User: The target is the chemotaxis protein CheY from Listeria monocytogenes serovar 1/2a. Where does this antibody Fv sit on it?

CheY: MLKLLIVDDAMFMRTMIKNIVKDSDFEVVAEAENGLEAVKKYDEVKPDIVTLDITMPEMDGLEALAQIMAKDPSAKVIMCSAMGQQGMVVDAIKKGAKDFIVKPFQADRVLEALEKAAK

Starting Fv: VH: EVQLVESGGGLVQPGRSLRLSCAASGFTIDDYIMNWVRQAPGKGLEWVSGILTIIGRTSYADSVQGRFTISRDNGKNSLYLQMNSLRAEDTALYFCAKEDLENGKGGSFDVWGQGTMVTVSS VL: QSELTQPRSVSGSPGQSVTISCTGSSSNSLAGSYVHWYQQHPGKAPKLLISGNSNRPSGVPDRFSGSKSGNTASLTISGLQAEDEADYYCQSDDTSTQTWVFGTGTDVTVL

Model: It covers a helix from Q86 to K94, a strand carrying D99, F100 and V102, and loops around M83 and Q106. The structures and binding changes here are all computed, not measured. Binder residues are marked VH or VL, unmarked residues are CheY's, and numbering is sequential along each chain.

User: How would VH N103D with VL S33L, D93S and W100Y change engagement with CheY?

Model: They strengthen predicted engagement, making this mutant the incumbent. VL Y100 hydrogen-bonds to Q86, where tryptophan lay against M83 and Q86, and VL S93 keeps the M83 contact. VH D103 and VL L33 make no steady contact. The CDR-H3 backbone gains hydrogen bonds to CheY's backbone, from VH G104 to G87 and M88 and from VH K105 to G87. A better-seated loop may explain the gain, but no single substitution can be credited.

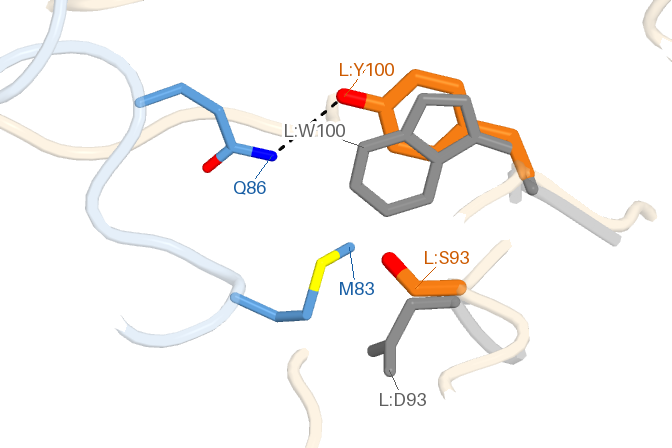
VL W100Y and D93S beside CheY M83 and Q86, with old side chains gray, new ones orange and target residues blue. Throughout, dashed lines are the polar contacts of just the one model drawn; the discussion ignores those that don't recur across predictions.

User: Does VH I55L lose or gain affinity?

Model: Neither, by prediction, so isoleucine stays. Leucine keeps the contacts with I93 and D99 and adds F100, apparently an equivalent hydrophobic fit.

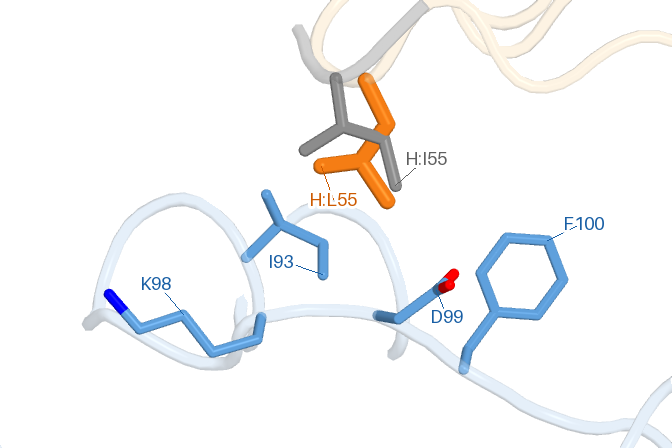
VH I55L beside CheY I93, D99 and F100.

User: Is CheY bound less tightly after VH D100N with VL Y34Q, S93V and Y100W?

Model: No, about equally tightly in the model, and the incumbent stands. Tryptophan trades the Q86 hydrogen bond for packing against M83 and Q86, valine still meets M83, and the other two make no steady contact. VH G104 loses its M88 bond and VH D31 its packing against K94. Opposing effects could be cancelling.

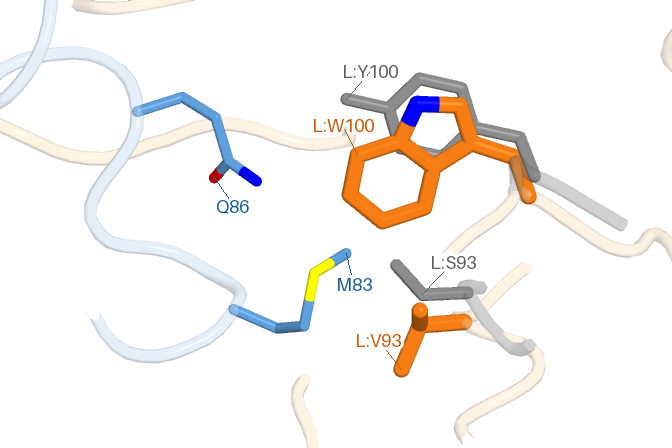
VL Y100W and S93V beside CheY M83 and Q86.

User: How would VH K105Y, G106H and G107H with VL Y34F change engagement?

Model: They greatly weaken predicted engagement and are dropped. The mutant cannot be placed reliably, so its contacts are unknown. In the incumbent, the lysine's backbone bonds to G87, both glycines skim Q86, and VL Y34 grazes G84. Bulky rings may disrupt this close approach.

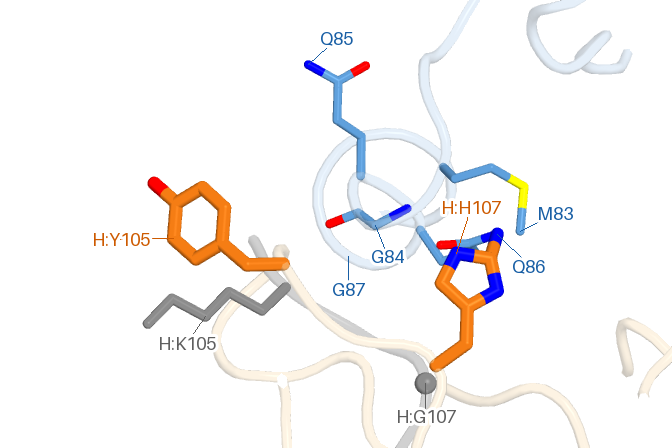
VH G107H and K105Y beside CheY M83 through G87.

User: Does VH D100N alone lose or gain affinity?

Model: It gains slightly in predicted affinity and is carried forward. Neither residue touches CheY steadily, so contacts do not explain why removing this charge helps.

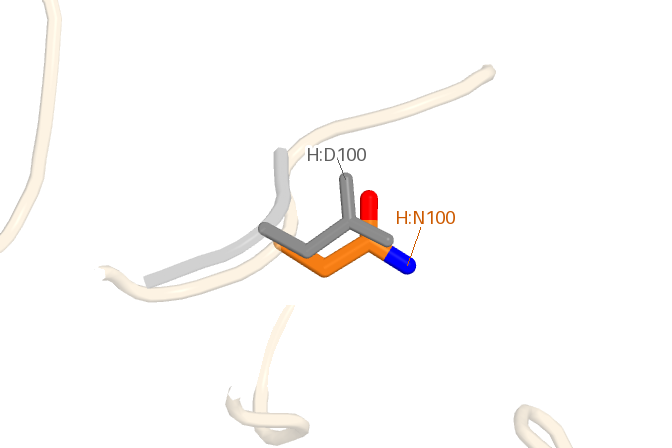
VH D100N, with no CheY residue near enough to draw.

User: Is binding looser after VH I55Y and E99H with VL Q98N and T99M?

Model: Yes, it is predicted to be far looser, with no dependable binding arrangement, so none is kept. In the incumbent, VH I55 rests against I93, D99 and F100, and VL Q98 bonds to the backbone of V102 and P104. The other two only brush CheY. Tyrosine might crowd the strand or asparagine fall short, but the causes cannot be separated.

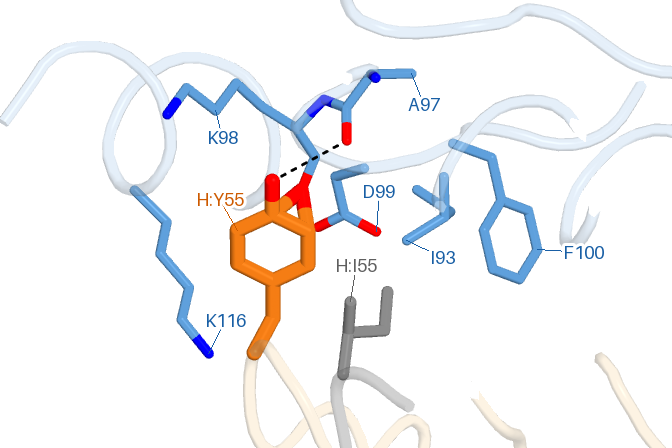
VH I55Y beside CheY I93, D99 and F100.

User: What would VH I33S do to engagement?

Model: It sharply weakens modelled engagement and is rejected. Isoleucine sits against Q86, whereas the serine mutant has no trustworthy placement. A small polar side chain probably removes support beside that glutamine.

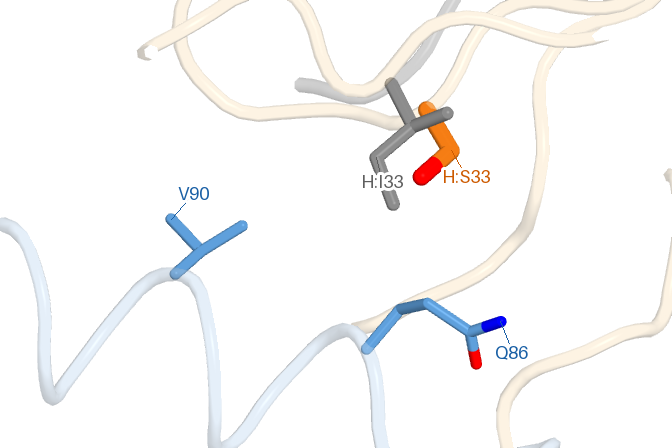
VH I33S beside CheY Q86 and V90.

User: Does VL T95V lose or gain affinity relative to the incumbent?

Model: Computed affinity is about the same, so threonine stays. It lightly touches M83 and P104, while valine settles against P104. VL S96 loses its backbone hydrogen bond to Q106, perhaps offsetting that packing.

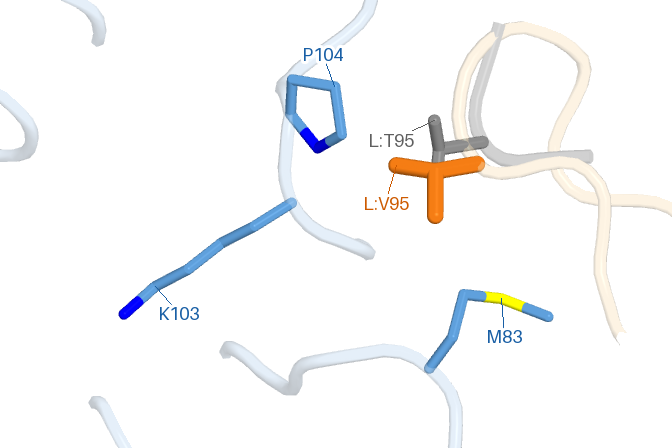
VL T95V beside CheY M83, K103 and P104.

User: Is CheY held less tightly after VL S93I?

Model: Yes, far less tightly by prediction, so serine stays. Both residues contact M83, but VH G104 loses its bonds to G87 and M88, and VH L101 loses its G87 contact. The larger side chain seems to displace CDR-H3, and a new salt bridge from VH R57 to E112 does not compensate.

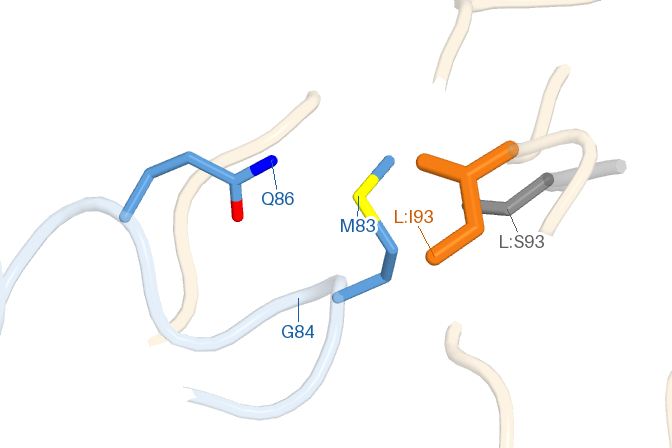
VL S93I beside CheY M83, G84 and Q86.

User: How would VL Y34D alter engagement?

Model: It strengthens predicted engagement and gives a new incumbent. Tyrosine lies against G84, whereas aspartate has no steady contact, and VL S93 also eases away from M83. These lost contacts do not explain the gain.

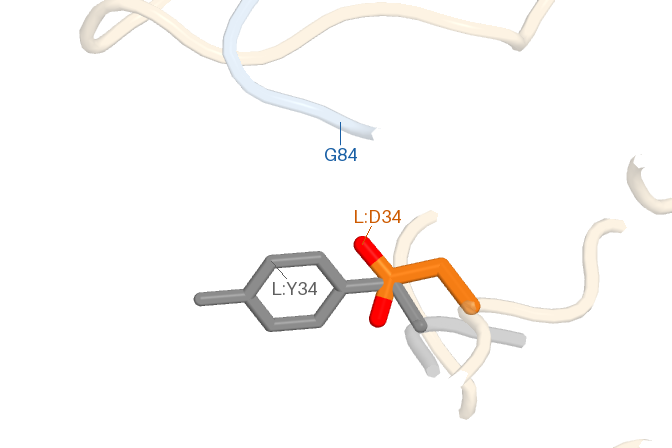
VL Y34D beside CheY G84.

User: Does VL Q98T lose or gain affinity?

Model: It loses predicted affinity and is not kept. Glutamine hydrogen-bonds to the backbone of V102 and P104 and nestles against V102 and Q106. Threonine still touches V102 and bonds to R109, but seems too short for those backbone bonds. A backbone bond from VH G106 to G84 also disappears.

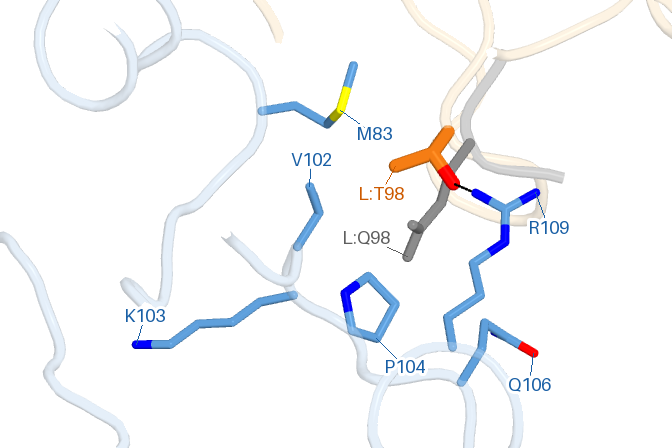
VL Q98T beside CheY V102, P104, Q106 and R109.

User: Is CheY bound less tightly after VL Q98M?

Model: Yes, less tightly in the model, so glutamine stays. Methionine lies against F100 and gives up both backbone bonds, although new contacts appear elsewhere. Since its length is similar, the position probably needs glutamine's amide as well as its reach.

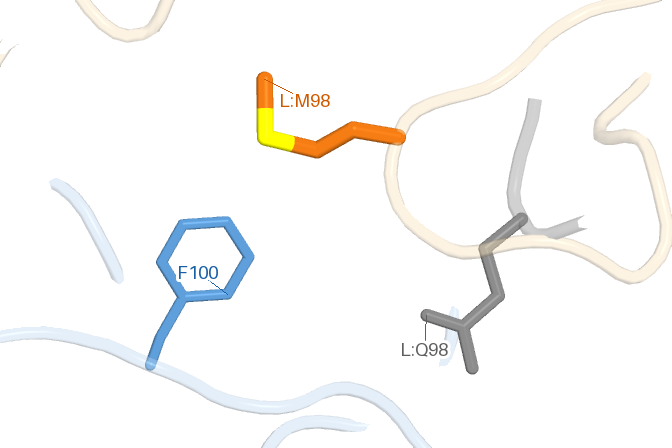
VL Q98M beside CheY F100, with the old binder laid onto the new pose.

User: How would VH S108A affect engagement?

Model: It leaves predicted engagement essentially unchanged, and serine stays. Neither residue contacts CheY steadily. Elsewhere, VH L52 gains I93, while VH R57 loses its packing against R109 and VH G106 its G84 bond.

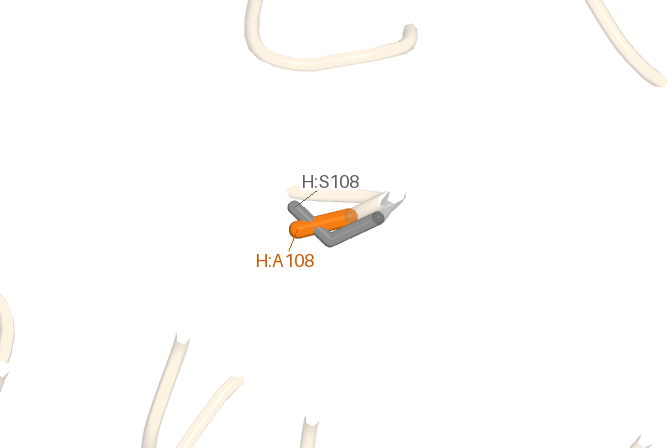
VH S108A, with no CheY residue near enough to draw.

User: Does VL L33W lose or gain affinity?

Model: It loses a great deal of predicted affinity and is discarded. Leucine has no steady contact, while tryptophan reaches M83. VH R57 gains a bond to the F100 backbone, but VH G106 loses its bond to G84. That bond also vanishes harmlessly with VH S108A, so the contacts hardly explain so large a drop.

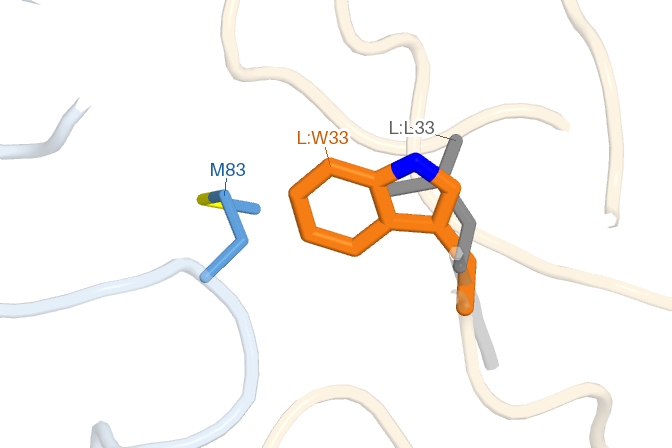
VL L33W beside CheY M83.

User: Does the hold on CheY loosen after VL S93D?

Model: No, it is expected to be about equally tight, so serine remains. Aspartate rests against M83, which serine now only grazes, while VH D31 loses its packing against K94. Restoring this starting residue costs little, suggesting that serine is not essential here.

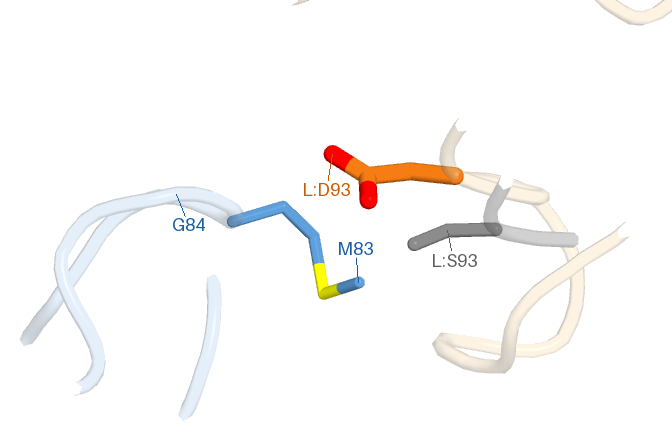
VL S93D beside CheY M83 and G84.

User: How would VH L52F change engagement?

Model: Modelled engagement stays about level, so leucine is retained. Phenylalanine keeps F100 and adds Q86, V89 and V90, but the packing of VH D31 against K94 and the bond from VH G106 to G84 are lost. Extra contact in one place may be paid for in another.

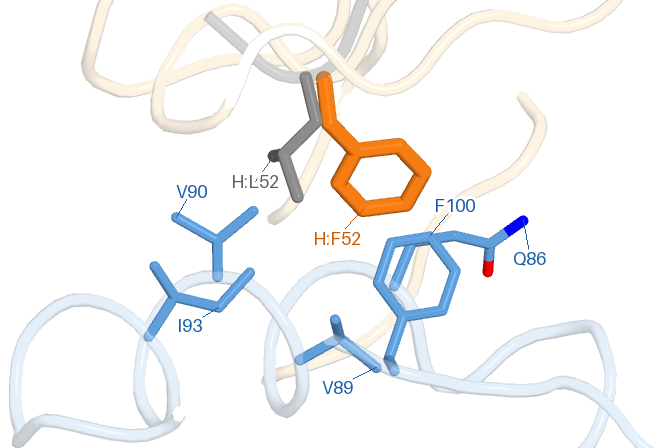
VH L52F beside CheY Q86, V89, V90 and F100.

User: Which design is best overall?

Model: It is the incumbent carrying VH D100N and N103D with VL S33L, Y34D, D93S and W100Y. It is predicted to bind far better than the start, with a confidently modelled interface.

Final Fv: VH: EVQLVESGGGLVQPGRSLRLSCAASGFTIDDYIMNWVRQAPGKGLEWVSGILTIIGRTSYADSVQGRFTISRDNGKNSLYLQMNSLRAEDTALYFCAKENLEDGKGGSFDVWGQGTMVTVSS VL: QSELTQPRSVSGSPGQSVTISCTGSSSNSLAGLDVHWYQQHPGKAPKLLISGNSNRPSGVPDRFSGSKSGNTASLTISGLQAEDEADYYCQSSDTSTQTYVFGTGTDVTVL

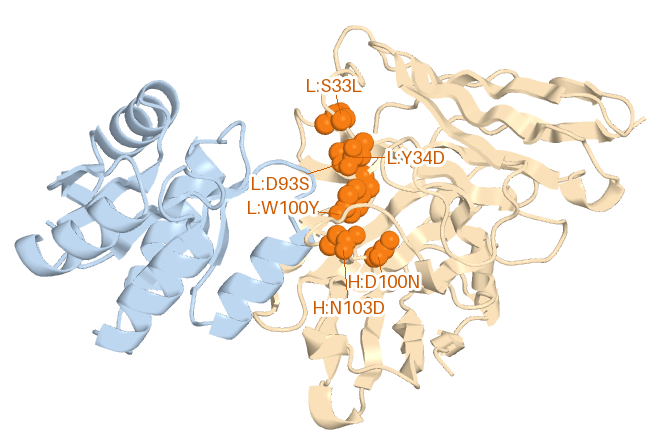
The whole final complex, with CheY pale blue, the binder pale orange and side chains that differ from the start as orange spheres.

User: What does CheY want from a binder?

Model: The predictions favor hydrogen bonds to its exposed backbone: the main chain of VH G104, K105 and G106 against G84, G87 and M88, and a glutamine at VL 98 reaching V102 and P104. Around Q86 they favor hydrophobic VH I33, accompanied by VH L101 and the hydrogen-bonding VL Y100, although that tyrosine's contribution is never isolated. Hydrophobic VH L52, I54 and I55 cover the patch around I93 and F100, with some latitude at VH 52 and 55, and acidic VH D31 pairs with K94. Aspartate at VL 34 and, slightly, asparagine at VH 100 help without steady contact.

The predictions disfavor serine at VH 33, threonine or methionine at VL 98, and bulk near M83 in the form of isoleucine at VL 93 or tryptophan at VL 33. Large rings in the glycine-rich stretch of CDR-H3 also look best avoided, though that evidence comes only from a combined mutant.